# Mutating a nanobody against a MarR family regulator

The target is a MarR family transcriptional regulator from an unclassified Thioalkalivibrio.

Target sequence: MRIETPASRPTDPGTSAVAEREITASGKRHQQMLATVDLLRCHPGLTSSELSRTRTAESMGLDRYMIARRLPDAETAGLVERGPSRRDVMTHRTGVTWWPKEVE

Starting nanobody, numbered sequentially along the chain: QVQLVESGGGLVQPRGSLRLSCAASGFIISRAFVSWYRQAPGKEREMVSTIHKSSGGANYSDSVKGRFTISRDNAKNTVYLHMNSLKPEDTAVYYCNAYRGLLNPWGQGTQVTVSS

Predicted structure:
Amino acid sequence: MRIETPASRPTDPGTSAVAEREITASGKRHQQMLATVDLLRCHPGLTSSELSRTRTAESMGLDRYMIARRLPDAETAGLVERGPSRRDVMTHRTGVTWWPKEVE
Amino acid sequence: QVQLVESGGGLVQPRGSLRLSCAASGFIISRAFVSWYRQAPGKEREMVSTIHKSSGGANYSDSVKGRFTISRDNAKNTVYLHMNSLKPEDTAVYYCNAYRGLLNPWGQGTQVTVSS
């Protein structure tokens, strides 16, 4: 059984610009989420602020705003989870630590 | 009842090694995040290392990264801190803490002293 949806051709003239922009934006958020998960796999057990200060985050083009928004998305997708909170030594704010979820 | 007991502290020479143990009773240690903290005289308690509940993934403070290793033995219901290349600034009381939702016990601590 195939779960594949034979969606309309990308060049269909009836596709609205709004629908196309929503598909593109959703794809960008998904890629950011996957990049954020990869970042977290390199640096487990950090808060979003701590992650944003890593050279890895800089090299991936991920800022604090992107990371903070994508980690809950990754949690919903079952890829990461929250851990104990910790005080950030740079900002003195308390934040949850994030951890990759191991599936294997 | 829930309890954590640290052991393995002591006096050690610089560049020496030491293994701390955190034995849990009353709960399954692999279902909790377990952290080592330390507190030197006149300083705030600081996180040293945390091990993830089921996967065993670990995080380390920058001051100990590459020298300390956290590990878990599920059969003994115990978490360890393997400390290598010890320095006088590692001298502190070391505490373990488990976190599992509302369950958040602490041990009473074990003293580590690195002689100069």

All structures and binding outcomes here are computed predictions, not measurements.

## Round 1: A58T

The starting nanobody is the first template. Its A58, in CDR2, only grazes target P44 and W99. A58T probably leaves the nanobody binding about as tightly, according to the prediction.

Threonine grazes the same residues, so its extra bulk and hydroxyl seem to find little use. The template keeps alanine.

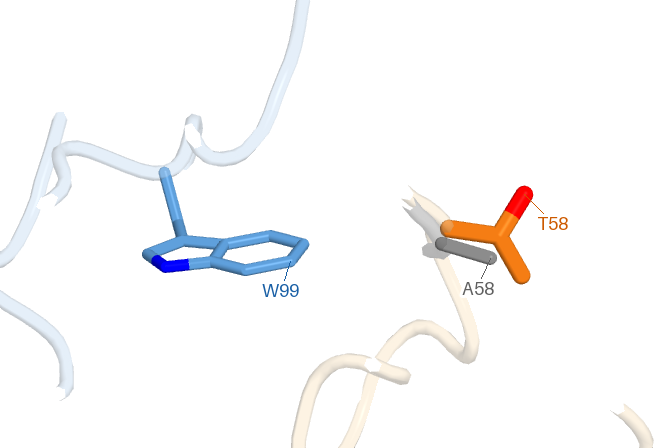
A58T beside target W99, with the old side chain gray, the new one orange and the target blue. The close-ups each come from a single predicted structure, whose polar contacts are dashed; a bond that most other predictions lack is treated as absent in the text.

## Round 2: T50Y+Y99S

Binder T50, in CDR2, rests on target W99, while the binder's own Y99, in CDR3, lies against target P84. Predicted binding with T50Y+Y99S worsens sharply.

The variant has no reliable pose from which to read contacts. Tyrosine may crowd the target's tryptophan, and serine offers the proline less surface, but the two effects cannot be separated.

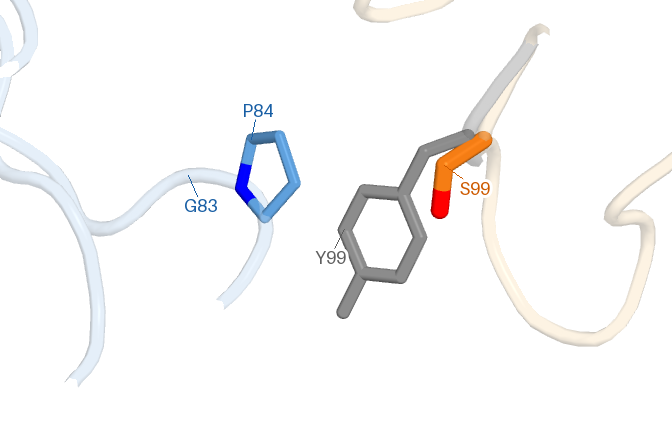
Y99S near target G83 and P84, with the variant laid onto the template's pose.

## Round 3: F33Y+S55G

Binder F33, in CDR1, covers target G83, P84 and W99, and S55, in CDR2, touches target E102. The computed verdict on F33Y+S55G is greatly reduced binding.

The nanobody can no longer be placed with confidence. A hydroxyl added at a largely nonpolar contact could be costly, as could a glycine that loosens CDR2.

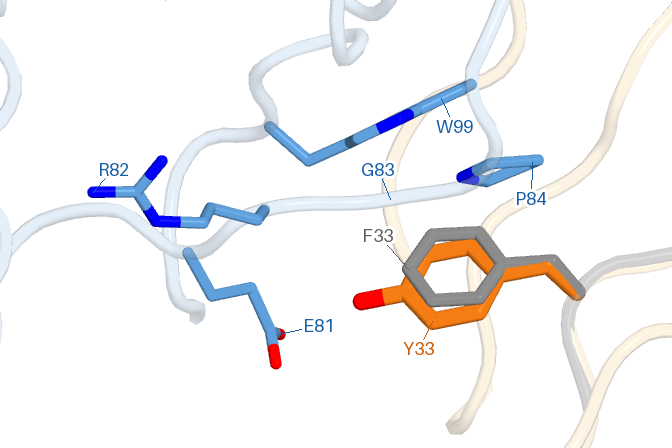
F33Y overlaid on the template's pose, among target E81, R82, G83, P84 and W99.

## Round 4: F33M+T50R

Binder F33 and T50 both lean on target W99, and F33 also meets target G83 and P84. Given F33M+T50R, binding is expected to be much diminished.

No dependable pose emerges. Trading a flat ring for a flexible chain while placing a long, charged arginine nearby may disrupt the fit around the tryptophan.

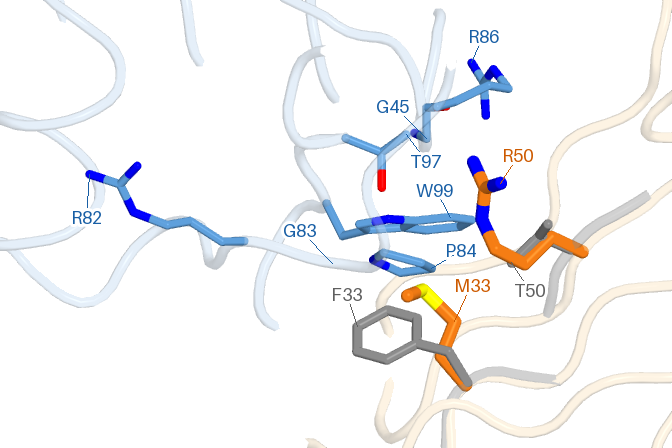
F33M+T50R overlaid on the template's pose, with target residues including P84, R86 and W99.

## Round 5: F33W+T50A

The same two binder neighbors of target W99 change again, with position 33 growing and position 50 shrinking. The F33W+T50A variant shows poorer predicted binding.

Its placement is uncertain. The larger ring might fit badly, or alanine might leave a gap where threonine meets the target.

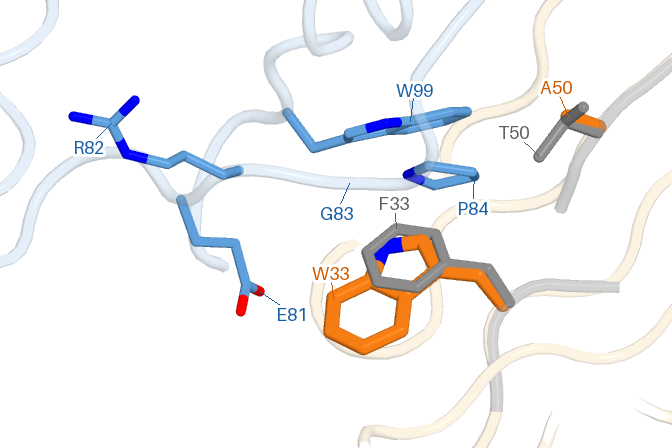
F33W+T50A overlaid on the template's pose, near target E81 through P84 and W99.

## Round 6: F33W

Now only binder F33 changes, at its contact with target G83, P84 and W99. F33W is predicted to leave the nanobody binding about as tightly.

Tryptophan keeps those contacts and reaches target E81 without a clear benefit, so the template retains F33. Since this ring is tolerated alone, the loss in round 5 points to T50A, at least alongside W33.

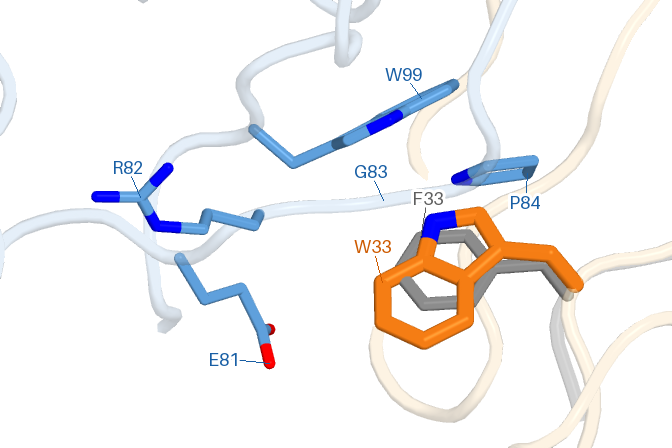
F33W with target E81, R82, G83, P84 and W99.

## Round 7: F33V+Y99K

Binder F33 and Y99 both set aromatic rings against target P84. Modelled binding with F33V+Y99K worsens greatly.

There is no trustworthy pose. Removing both rings may leave the proline poorly covered, and lysine brings positive charge toward an arginine-rich target strand.

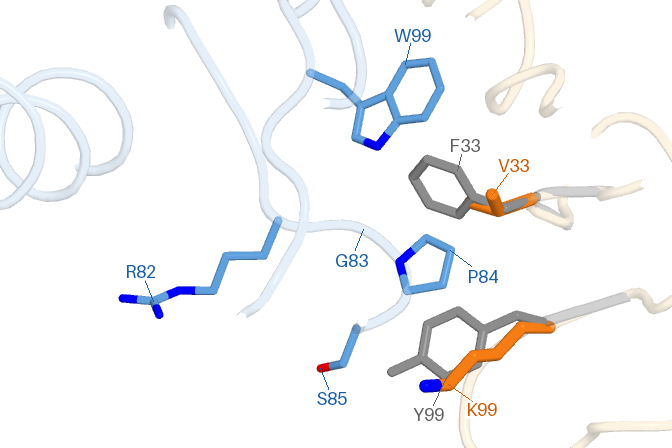
F33V+Y99K overlaid on the template's pose, near target R82 through S85 and W99.

## Round 8: F33Y

This mutation adds only a hydroxyl to the binder ring that covers target G83, P84 and W99. The predicted verdict on F33Y is reduced binding.

The pose is again uncertain. Size alone is an unlikely cause, because tryptophan is tolerated. More plausibly, a hydroxyl at the ring's tip lacks room or a hydrogen-bond partner to replace the water it sheds.

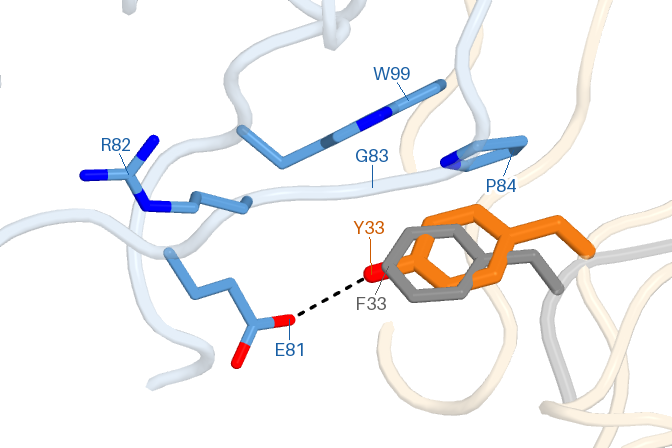
F33Y beside target E81, R82, G83, P84 and W99.

## Round 9: T50F+Y99N

Binder T50 contacts target W99, and binder Y99 contacts target P84. Given T50F+Y99N, the expectation is severely diminished binding.

The complex is too uncertain to interpret. As in round 2, an aromatic ring at position 50 accompanies a large loss, which suggests limited room, although both variants also alter binder position 99.

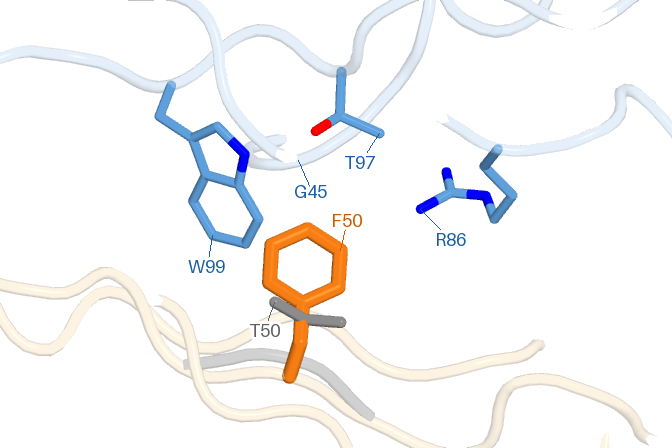
T50F overlaid on the template's pose, near target G45, R86, T97 and W99.

## Round 10: A58G+Y99H

Binder A58 brushes target P44 and W99, while binder Y99 sits on target P84. The A58G+Y99H variant shows essentially unchanged predicted binding.

Glycine remains on the margin, and histidine still lies against the proline. Apparently neither the alanine methyl nor tyrosine in particular is required. The starting design remains the template.

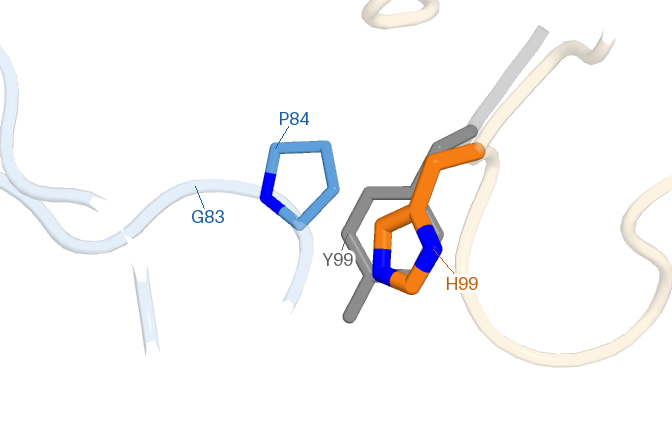
Y99H next to target G83 and P84.

## Round 11: S55R+N59Y

In the binder's CDR2, S55 touches target E102, while N59 hydrogen-bonds to the backbone of target P44 and contacts target G45 and W99. By prediction, S55R+N59Y leaves the nanobody binding more tightly.

Arginine forms a salt bridge with target E102. Tyrosine gives up the backbone bond but spreads across target G45, L46, R86 and W99, hydrogen-bonding to R86. Binder framework residue M47 also gains contact with target P84. Both charge pairing and broader packing may contribute, and the pair enters the template.

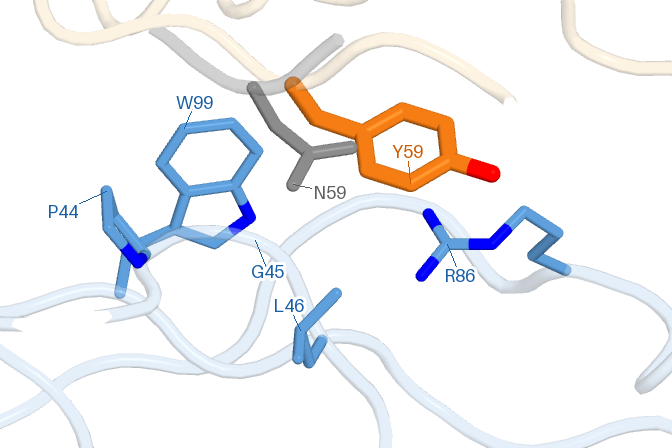
N59Y among target P44, G45, L46, R86 and W99.

## Round 12: F33I+H52L

In the new template, F33 meets target E81, G83, P84 and W99. Binder H52, in CDR2, hydrogen-bonds to target E81 and leans on target W99. Computed binding with F33I+H52L worsens sharply.

No convincing pose is found. Leucine cannot supply histidine's side-chain hydrogen bond, and losing both rings may leave the target's tryptophan less well enclosed.

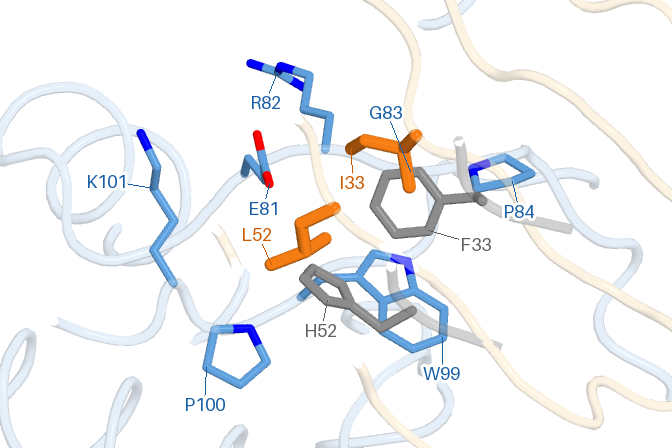
F33I+H52L with target residues including E81, P84 and W99.

## Round 13: F33I+G57L

Binder F33, against target E81, G83, P84 and W99, now changes together with CDR2's G57, which hardly reaches target W99. The verdict on F33I+G57L is roughly unchanged predicted binding.

Isoleucine keeps only target P84 and W99, leucine contacts target P44, W99 and P100, and binder R55 loses its salt bridge to target E102. Gains and losses may cancel. The template stays, but position 33 evidently need not be aromatic in every setting.

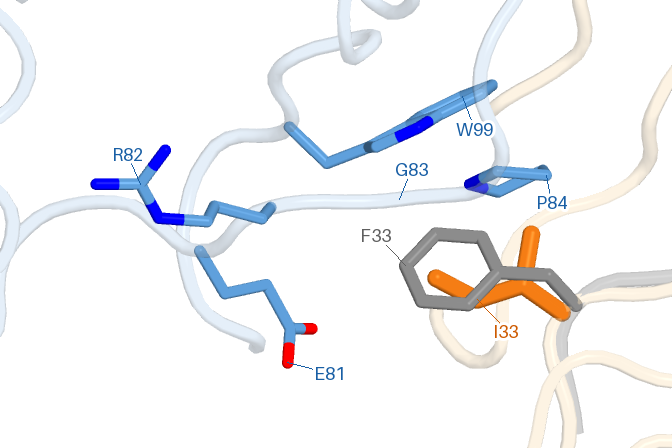
F33I near target E81, R82, G83, P84 and W99.

## Round 14: T50D+Y99E

Acids replace binder T50, which rests on target W99, and binder Y99, which now touches target G83 and P84. Given T50D+Y99E, expected binding is far weaker.

The pose is unreliable. Burying aspartate's charge against tryptophan could be expensive, though glutamate's share of the loss is unknown.

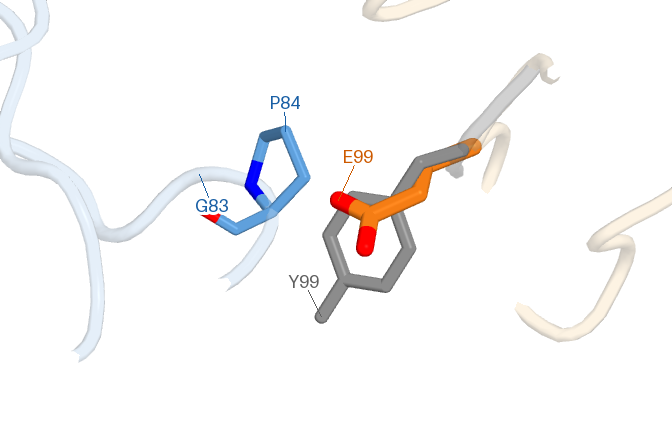
Y99E overlaid on the template's pose, beside target G83 and P84.

## Round 15: H52F+R55S

Binder H52 hydrogen-bonds to target E81 and touches target W99, while binder R55 pairs with target E102. The H52F+R55S variant shows poorer modelled binding.

Phenylalanine still contacts target E81 and W99, and serine still touches target E102, but the hydrogen bond and salt bridge are gone. Contact alone seems a poor substitute for polar partners at these glutamates, though neither mutation is isolated.

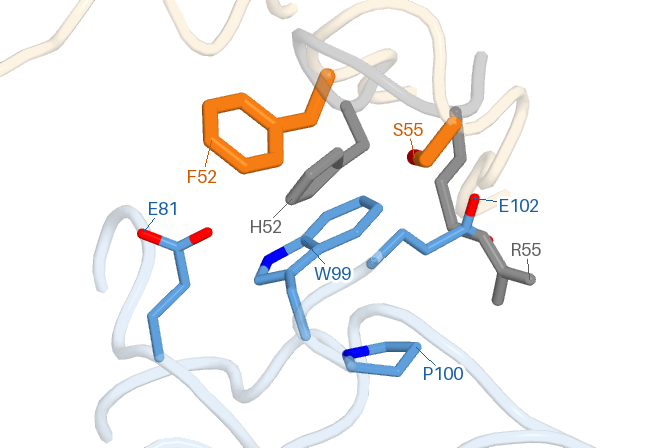
H52F+R55S with target E81, W99, P100 and E102.

## Round 16: Y99D

Binder Y99, lying against target G83 and P84, becomes aspartate. Y99D is predicted to leave the nanobody binding more tightly, and it joins the template.

Aspartate touches only target P84. Binder M47 loses its contact with that proline, and binder R55 its salt bridge to target E102, so the contacts do not explain the gain. Negative charge might suit the nearby target arginines at longer range. If so, T50D is the likelier culprit in round 14.

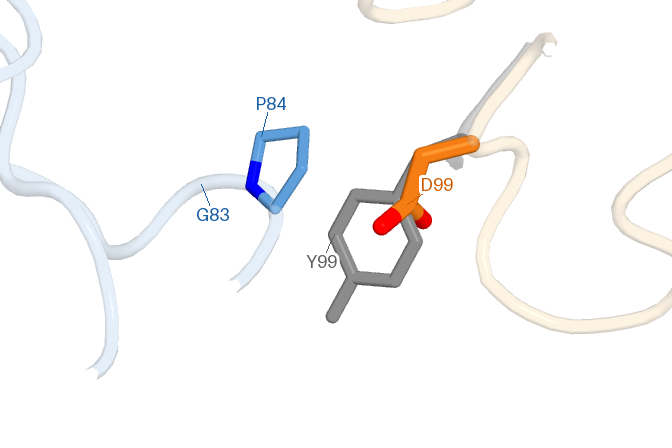
Y99D beside target G83 and P84.

## Round 17: G56H+D99Y

Binder G56, in CDR2, skims target P44, W99, P100 and E102, while binder D99 touches target P84. Predicted binding with G56H+D99Y worsens.

Histidine only brushes target P44 and E102. Tyrosine regains target G83, and binder M47 again meets target P84. Undoing round 16 could account for the loss without any harm from G56H. The template keeps G56 and D99.

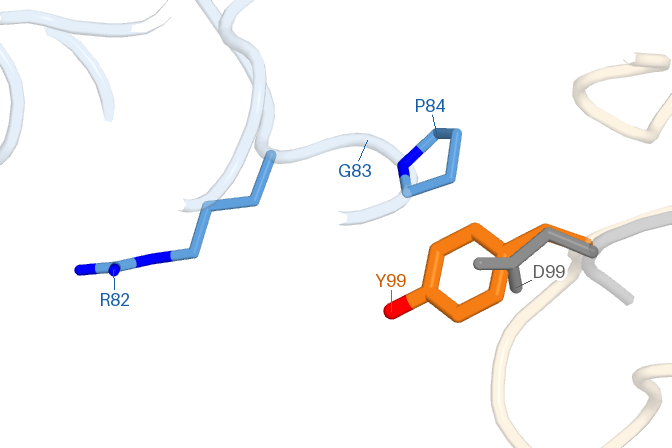
D99Y near target R82, G83 and P84.

## Round 18: R55H+G57M

In this template, R55 touches target E102 and forms a salt bridge with target E104, while G57 scarcely meets target W99. The computed verdict on R55H+G57M is improved binding.

Histidine gives up the salt bridge, hydrogen-bonds to the backbone of target P100 and contacts target E102 and V103. Methionine settles against target P44 and P100, whose nonpolar rings should suit its flexible, hydrophobic chain. Either mutation may drive the gain, and both enter the template.

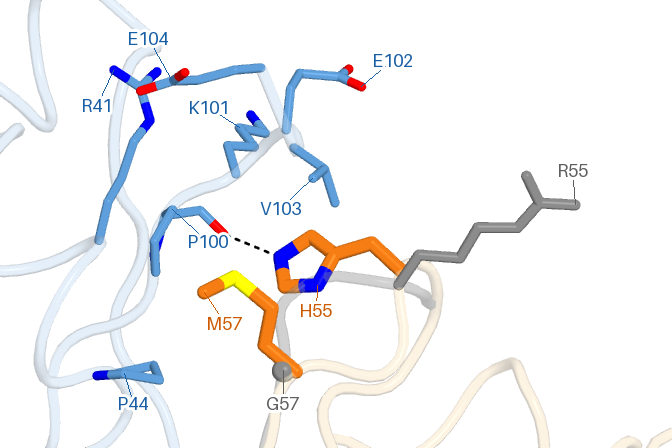
R55H+G57M with target R41, P44 and P100 through E104.

## Round 19: H55S

Binder H55, bonded to the backbone of target P100 and touching target E102 and V103, returns to serine. Given H55S, binding is expected to diminish.

Serine retains only the contact with target E102, although binder M57 gains one with target W99. Histidine's longer reach and backbone bond probably explain its advantage over serine. The template keeps H55.

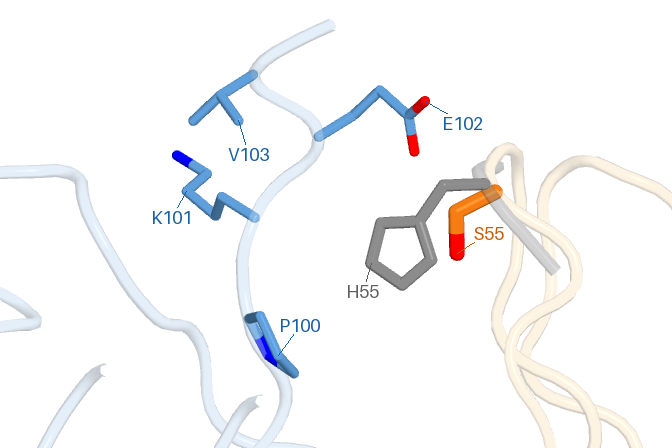
H55S beside target P100, K101, E102 and V103.

## The final design and what the target favors

The best design is the template from round 18, carrying S55H+G57M+N59Y+Y99D. Its predicted binding is far better than that of the starting nanobody, and its interface is modelled with confidence.

Final sequence: QVQLVESGGGLVQPRGSLRLSCAASGFIISRAFVSWYRQAPGKEREMVSTIHKSHGMAYYSDSVKGRFTISRDNAKNTVYLHMNSLKPEDTAVYYCNADRGLLNPWGQGTQVTVSS

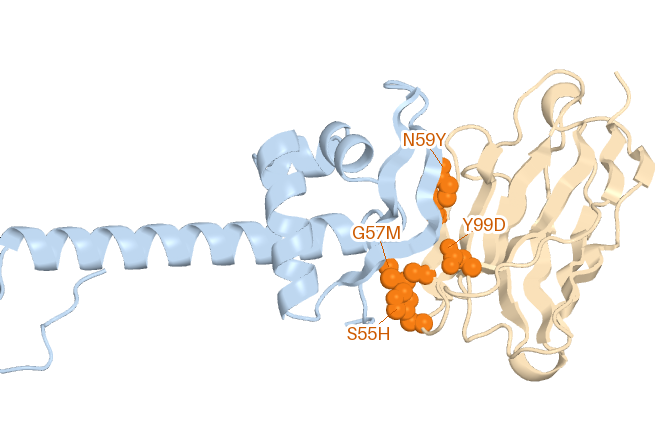
The final complex, with the target pale blue, the binder pale orange and side chains that differ from the start as orange spheres.

The predictions favor a binder that surrounds target W99 and P84 with close packing and supplies polar partners around them, mostly from CDR2. Binder position 33 suits a hydrophobic side chain: phenylalanine or tryptophan, or isoleucine when accompanied by L57. Compact T50 rests on target W99, binder H52 and K53 engage target E81 through a hydrogen bond and a salt bridge, and framework M47 lies against target R86.

The predicted gains come with a broad, hydrogen-bonding tyrosine at binder position 59, a histidine at 55 that reaches the target backbone, a hydrophobic methionine at 57 against the target's prolines, and a small, acidic aspartate at 99. Single mutations support H55 and D99, whereas Y59 and M57 each arrive as part of a pair. Binder position 58 seems to matter little among the small residues tried.

The predictions argue against tyrosine at binder position 33. They also discourage replacing T50 or putting a nonpolar residue in place of H52, although those two warnings rest on paired mutations.